The starting design was an 81-residue helical minibinder, modelled against a PemK/MazF family toxin from a type II toxin-antitoxin system of an unclassified Sphingomonas.

Target sequence: MIVVGVSKRAAAQKPRPFLVVQSDVFSDHATISLCPLTSVMSDTNLFRVSLEASPETGLDRDSEIQVDKLETLDRNEIVKIIGTIPITTMTRVDDALRRWLEL

Starting binder sequence: HRELTPEERVAIARRALPEKLLRYVEGLLREVREGRLSEQAFERAALVMAVQVLQNYPPDSPEARGARAFLRELREARRAS

Predicted complex (target, then binder):
């Protein structure tokens, strides 16, 4: 699931796209774990996963999922849902997490 | 790879994780047992936990070592059959 969010802790507080990797499993603590997306492409970063702009993703520009910048947002920091990703791309995200962990 | 029983997962968690992380993972496993969390969601939650630990603790801390050991032991136990 791809969302637009605004972190109240970020200095610029600009809306930006994120990939949701985990919703809060305990209903009383509404935090969401996400990887930010960027359209600034990386040449050699093993912890980035490519993602195409498409009607399904809701993205206007090809992007990279910044797995190494995983962060949390409160549920009220989510502005809207804009799209989904293919299962194959989600598998690549899981693999990037494992590489980051040296597994 | 075979599926691990809930008991096998708890045993690995108790061997690998310090108390705070152990309580978190036991909570996740309770949610799986009660049908509120899928197996895939558990696996991703464990990966996310480990990444967050490495972002907030030194790599040689009990938390960081334990989180990585937990995931490694889960992977190895799933290959054992």
């Amino acid at each position: 699931m791809i969302v637009v969010g605004v972190s109240k802790r970020a200095a610029a507080q600009k809306p930006r796209p994120f990939l949701v990797v985990q919703s809060d499993v305990f209903s009383d603590h509404a935090t969401i774990s996400l990887c930010p997306l960027t359209s600034v492409m990386s040449d050699t970063n093993l912890f980035r996963v490519s993602l195409e702009a498409s009607p399904e993703t809701g993205l206007d520009r090809d992007s990279e999922i910044q797995v190494d910048k995983l962060e949390t947002l409160d549920r009220n920091e989510i502005v809207k849902i804009i799209g989904t990703i293919p299962i194959t791309t989600m598998t690549r995200v899981d693999d990037a997490l494992r590489r980051w962990l040296e597994l | 790879h075979r599926e691990l029983t809930p008991e096998e997962r708890v045993a690995i968690a108790r061997r690998a994780l310090p108390e705070k992380l152990l309580r978190y993972v036991e909570g996740l496993l309770r949610e799986v047992r009660e049908g509120r969390l899928s197996e895939q969601a558990f696996e991703r939650a464990a990966l996310v936990m480990a990444v967050q630990v490495l972002q907030n603790y030194p790599p040689d801390s009990p938390e960081a070592r334990g989180a990585r050991a937990f995931l490694r032991e889960l992977r190895e136990a799933r290959r054992a059959s």

The binder's third helix lay across a largely hydrophobic target surface formed by Val21, Leu70, Leu97, Trp100 and Leu101. Along this helix, Arg44 formed a salt bridge with target Asp94, while Gln52 and Gln55 hydrogen-bonded to target Ser33 and the Leu70 backbone, respectively. The second helix rested against target Val25 and Phe26, and the fourth met the target's C-terminus. All structures and outcomes reported here are computed predictions, plausible but untested by experiment. Every mutation was made in the binder, on the current lead, which was initially the starting design.

The first candidate carried Leu37→Ile + Val51→Pro. Leu37, in a loop, grazed target Val25, and Val51, in the third helix, sat against target Leu97, Trp100 and Leu101. The modelled interface deteriorated severely, and no reliable binding arrangement emerged. Proline lacks the amide hydrogen needed within a helix and may have distorted the main binding element, although the two mutations were not separated.

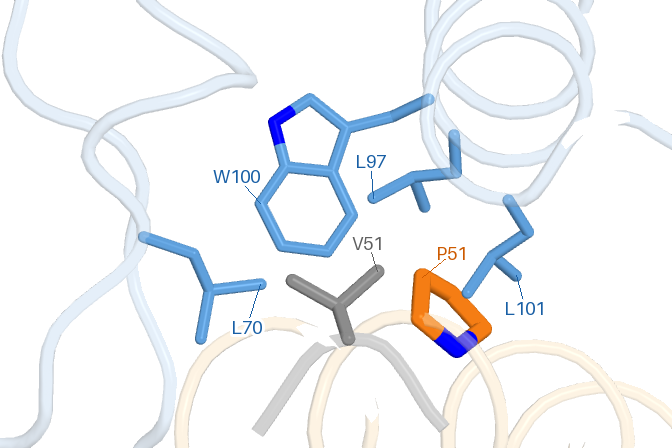
Val51→Pro laid onto the earlier design's pose near Leu70, Leu97, Trp100 and Leu101, with the old side chain gray, the new one orange and target residues blue. In every panel, a dashed line is a polar contact in that particular model; the text follows the consensus of the predictions, so the two can differ.

Lys20→Gly removed a second-helix side chain that had no persistent contact with the target. The candidate ranked level with the current lead and was not kept. Glycine made no contact either, and the loss of packing between binder Gln55 and target Trp100 carried no evident cost.

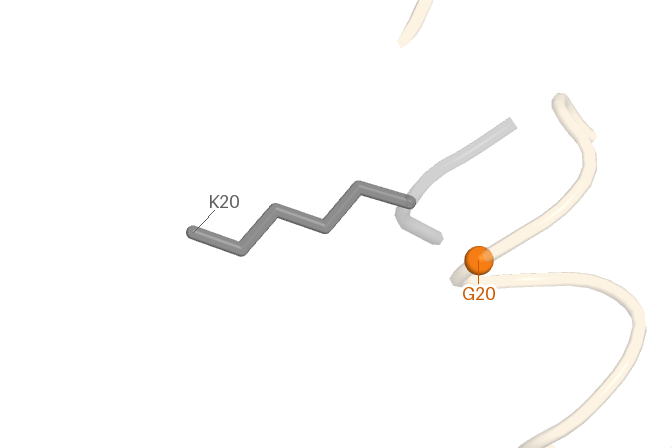
Lys20→Gly, with no target residue close enough to be drawn.

His1→Asn + Ala46→Leu altered the N-terminus and a third-helix position, neither of which touched the target consistently. This candidate came out ahead in the prediction and became the current lead. The new residues also stayed clear of the target, but nearby contacts shifted. Binder Leu47 gained target Leu101 and Leu103 while leaving Arg98, and binder Leu71 gained Leu101. Binder Arg44 and Ala50 lost touch with target Val21 and Leu101, respectively. The benefit was presumably indirect and could not be assigned to either mutation.

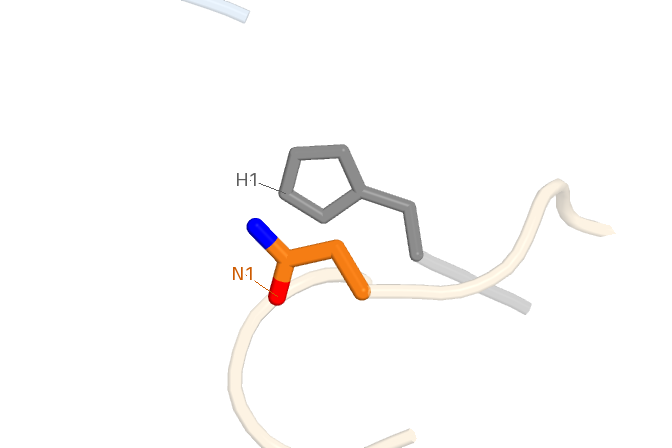
His1→Asn, with the old binder laid onto the new pose and no target residue within drawing range.

Val51→Thr placed a hydroxyl on a side chain that, in the current lead, contacted target Trp100 and Leu101. The ranking hardly moved, and the lead was retained. Threonine kept only Trp100, while smaller rearrangements elsewhere included a hydrogen bond from binder Gln40 to target Asp94. Threonine's close resemblance to valine in size and branching probably explained the tolerance.

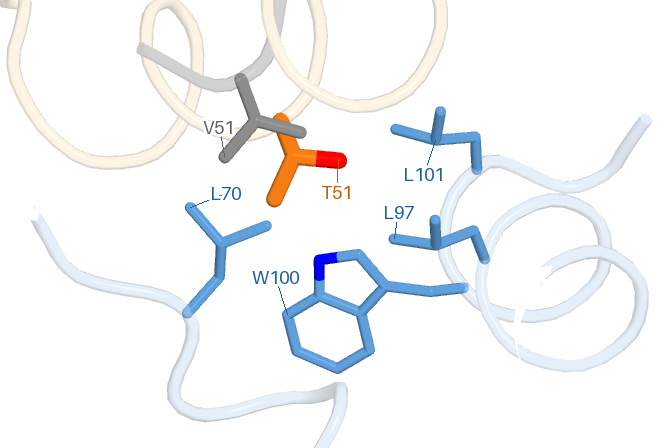
Val51→Thr beside target Leu70, Leu97, Trp100 and Leu101.

In the third helix, Gln40→Ile replaced a residue that only brushed target Asp94. The candidate came out neither ahead nor behind and was set aside. Isoleucine remained just as peripheral, which suggested that polarity mattered little here. Target Leu103 exchanged its contact with binder Leu47 for contacts with binder Leu71 and Leu74.

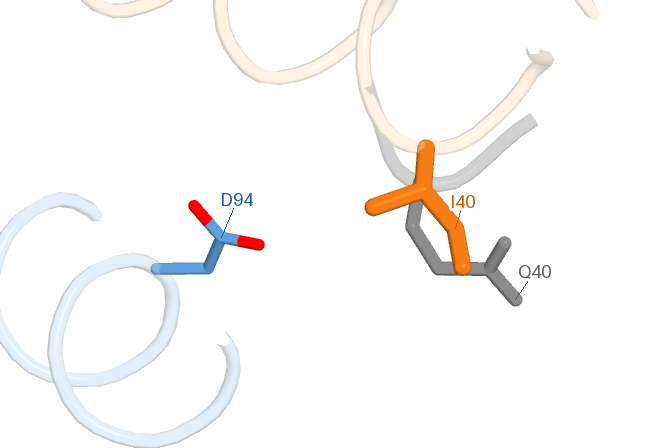
Gln40→Ile next to target Asp94.

Val48→Met lengthened a third-helix residue nestled against target Val21 and Leu70. It ranked far worse than the current lead. Methionine kept both partners and also reached target Leu97, while binder Val51 gained target Leu70 and binder Leu71 lost target Leu101. The added contacts did not account for the decline; one possibility is that the longer chain crowded a site already filled by valine.

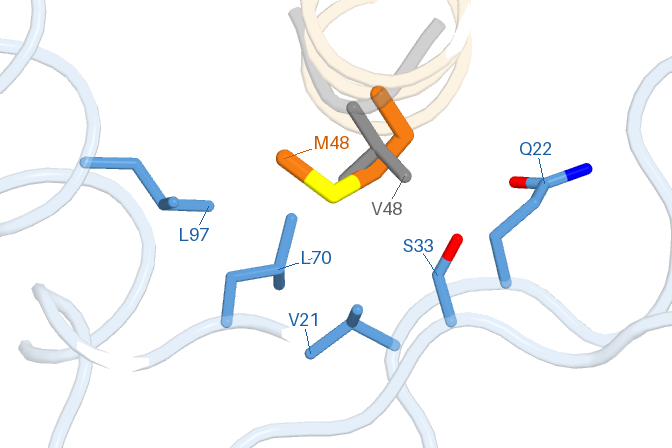
Val48→Met among target Val21, Gln22, Ser33, Leu70 and Leu97.

The next candidate combined Tyr24→Leu + Arg44→Tyr. Tyr24, in the second helix, leaned on target Phe26, and Arg44 lay along target Met90 and Asp94, forming a salt bridge with the latter. The pair fell far behind in the prediction, leaving the binder without a dependable placement. Tyrosine could not supply the positive charge facing Asp94, and leucine removed an aromatic partner for Phe26. Either loss could have contributed.

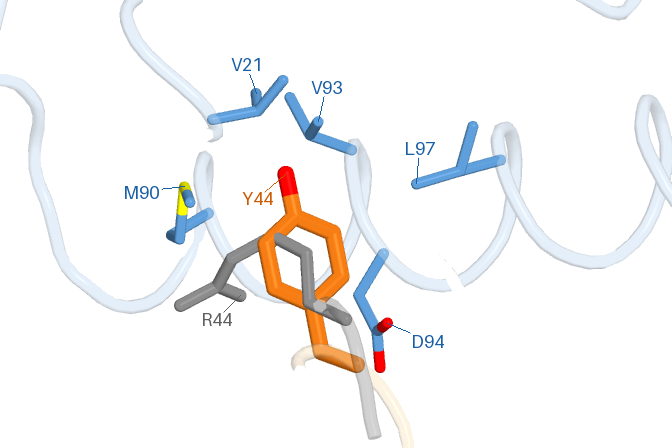
Arg44→Tyr with target Val21, Met90, Val93, Asp94 and Leu97.

Arg78→Ala shortened a fourth-helix residue that touched target Leu103 and hydrogen-bonded to its backbone. The modelled interface was about as good as before, and the lead stood. Alanine held no lasting contact, while binder Leu37 settled against target Val25. The arginine's interactions at this edge therefore appeared dispensable.

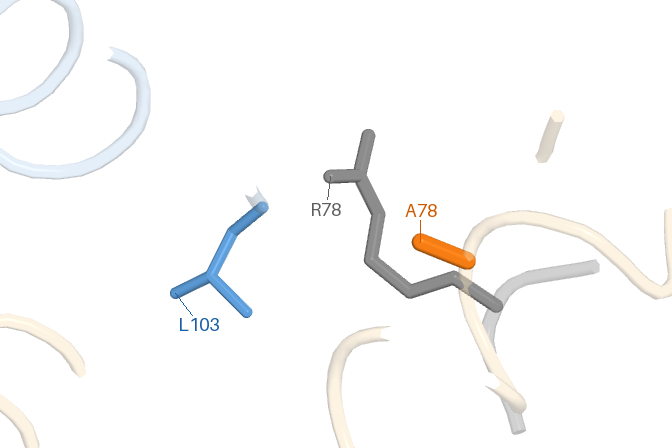
Arg78→Ala near target Leu103.

Arg44→Tyr + Val48→Met changed residues one helical turn apart, the first paired with target Asp94 and touching Met90, the second resting on target Val21 and Leu70. The candidate ranked much worse, and the model could not position it with confidence. Because Val48→Met had been damaging alone, this result said little about the tyrosine's own effect.

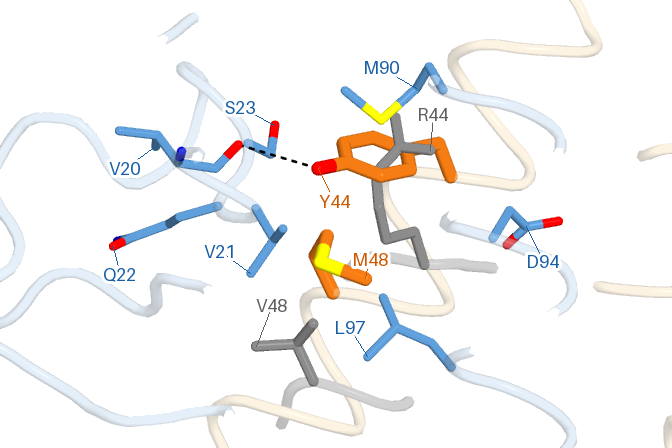
Arg44→Tyr + Val48→Met facing target Val21, Gln22, Ser23, Met90, Asp94 and Leu97.

Tyr24→Leu + Arg44→Gly again replaced the binder's partners for target Phe26 and for target Met90 and Asp94. A steep deterioration of the modelled interface followed, with no well-defined complex. Glycine offers neither charge nor side-chain packing and tends to weaken helices, any of which might have mattered. The share due to Tyr24→Leu remained unknown.

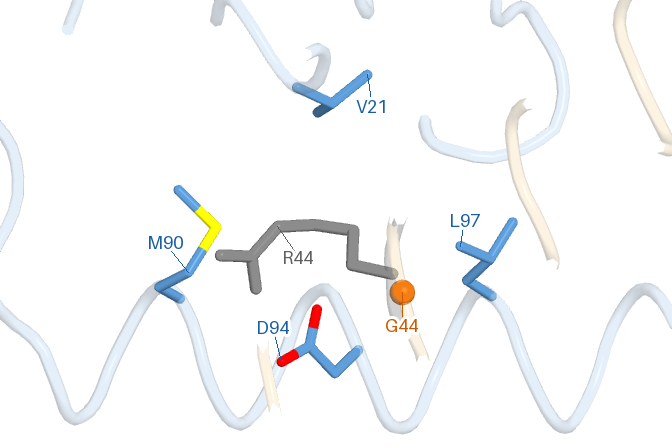
Arg44→Gly laid onto the earlier design's pose, near target Val21, Met90, Asp94 and Leu97.

Val51→Phe + Gln52→Glu altered adjacent third-helix residues. Val51 contacted target Trp100 and Leu101, and Gln52 hydrogen-bonded to target Gln22 and Ser33. The prediction put this candidate far behind the current lead. The binder shifted, with phenylalanine leaving Trp100 and lying against target Leu70, Glu71, Thr72 and Leu101, and glutamate keeping only the Ser33 bond. Binder Gln55 lost its backbone hydrogen bond, binder Leu47 left target Leu101 and Leu103, and binder Glu43 approached the similarly charged target Glu102. The ring may have been too bulky for the valine site, though the new negative charge could also have been responsible.

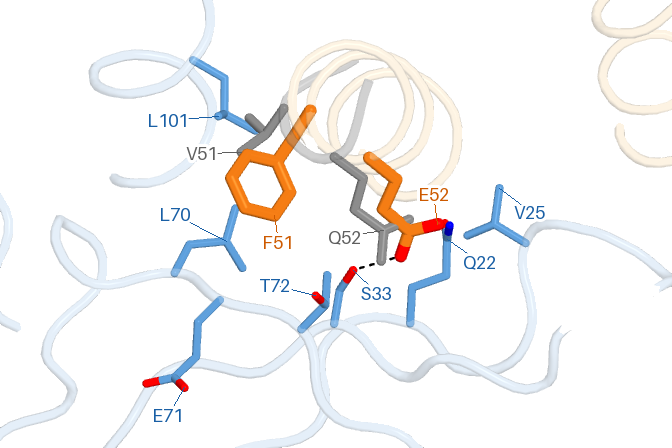
Val51→Phe + Gln52→Glu with target Gln22, Val25, Ser33, Leu70, Glu71, Thr72 and Leu101.

Arg78→Glu reversed the charge of the residue that contacted target Leu103 and its backbone. The ranking was essentially unchanged, so the mutation was not adopted. Glutamate traded those contacts for a salt bridge with target Arg98, and binder Arg44 regained target Val21. An exposed ion pair at the rim probably offered little net benefit, consistent with the tolerance of alanine here.

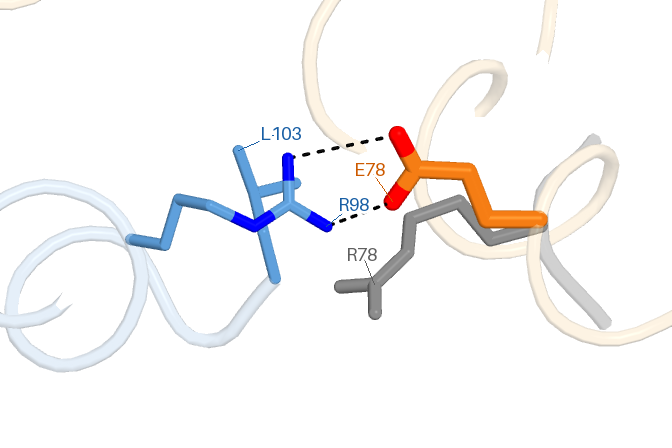
Arg78→Glu with target Arg98 and Leu103.

Ala45→Gln extended a third-helix residue that made only glancing contact with target Phe26. The modelled interface improved, and this candidate became the current lead, retaining Asn1 and Leu46. Glutamine hydrogen-bonded to the backbone of target Val21 and Ser23 and lay against Gln22 and Ser23. Its length and amide group apparently let it engage polar main-chain atoms in this loop that alanine could not reach.

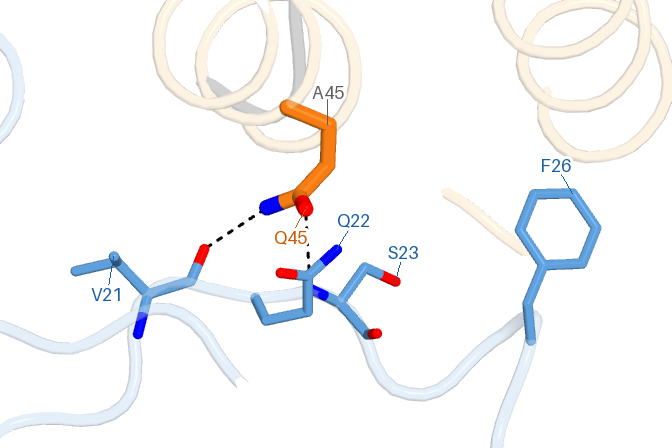
Ala45→Gln alongside target Val21, Gln22, Ser23 and Phe26.

Arg44→Lys + Arg75→Lys exchanged two arginines while preserving their charge. Arg44 engaged target Met90 and Asp94. Arg75, in the fourth helix, hydrogen-bonded to the backbone of target Leu101 and Glu102 and touched Glu102 and Leu103. The candidate ranked far worse and yielded no trustworthy pose. Lysine is shorter and lacks arginine's flat, multiply hydrogen-bonding guanidinium group, so charge alone was probably insufficient at one or both sites.

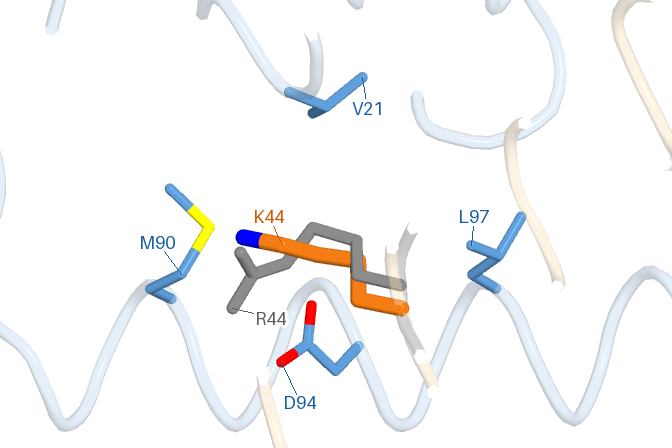
Arg44→Lys near target Val21, Met90, Asp94 and Leu97.

Arg36→Gln + Val51→Leu paired a change in a loop residue that skimmed target Val25 with one in the residue resting on target Trp100 and Leu101. This combination came out behind in the prediction. Glutamine had no stable contact, leucine kept both of valine's partners, and binder Val48 gained target Leu70. These contacts gave no clear explanation. A size limit at position 51 would fit the threonine and phenylalanine results, but an effect of Arg36→Gln could not be excluded.

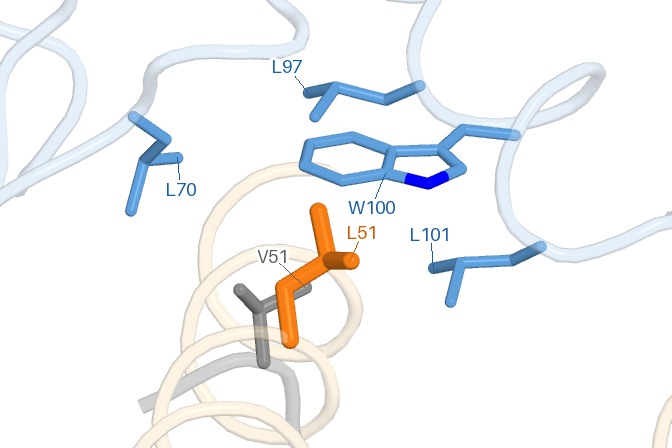
Val51→Leu beside target Leu70, Leu97, Trp100 and Leu101.

Arg78→Leu replaced a residue that, in the current lead, touched target Leu103 and lay near the positive charge of target Arg98. No appreciable change in ranking resulted, and the lead stayed in place. Leucine kept the Leu103 contact, now joined by binder Leu74, and removed the close pairing of like charges. As with alanine and glutamate, this position seemed to contribute little.

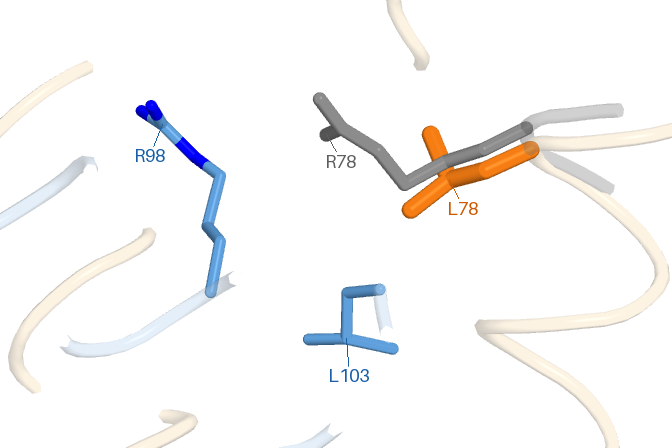
Arg78→Leu with target Arg98 and Leu103.

Arg44→Gln, made alone, put a neutral amide in place of the side chain that contacted target Met90 and formed the salt bridge with Asp94. The modelled interface deteriorated sharply, and no convincing placement was found. This isolated the importance of Arg44. Together with the tyrosine, glycine and lysine candidates, it suggested that the site depended on arginine's combination of reach, charge and hydrogen-bonding geometry.

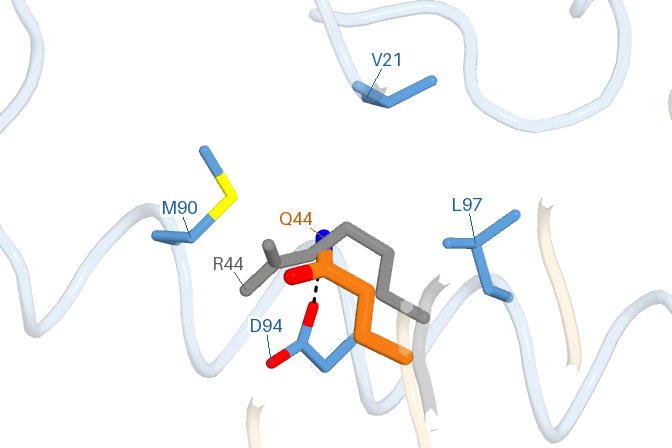
Arg44→Gln near target Val21, Met90, Asp94 and Leu97.

The best design overall carried His1→Asn + Ala45→Gln + Ala46→Leu. It ranked far better than the starting design, and its interface was predicted with confidence.

Final binder sequence: NRELTPEERVAIARRALPEKLLRYVEGLLREVREGRLSEQAFERQLLVMAVQVLQNYPPDSPEARGARAFLRELREARRAS

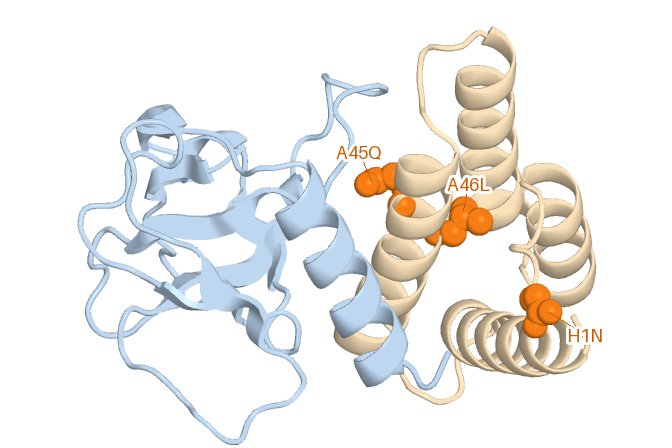
The whole final complex, with the target pale blue, the binder pale orange and the side chains that differ from the start as orange spheres.

Against this target, the predictions favored an interface carried by the binder's third helix, with arginine at position 44 to meet target Asp94 and Met90, and glutamine at 45 to bond with the backbone of target Val21 and Ser23. Compact side chains were preferred at the hydrophobic center: valine at 48 against target Val21, and valine or the similarly shaped threonine at 51 against target Trp100. Binder Leu47 covered target Leu97, Leu101 and Leu103. Binder Tyr24, Gln52, Gln55 and Arg75 supplied surrounding hydrogen bonds, although none was tested alone. Asn1 and Leu46 helped as a pair without touching the target, whereas positions 20, 40 and 78 tolerated the changes tried. The predictions argued against replacing Arg44 or lengthening Val48 and, less certainly, against proline or larger residues at position 51.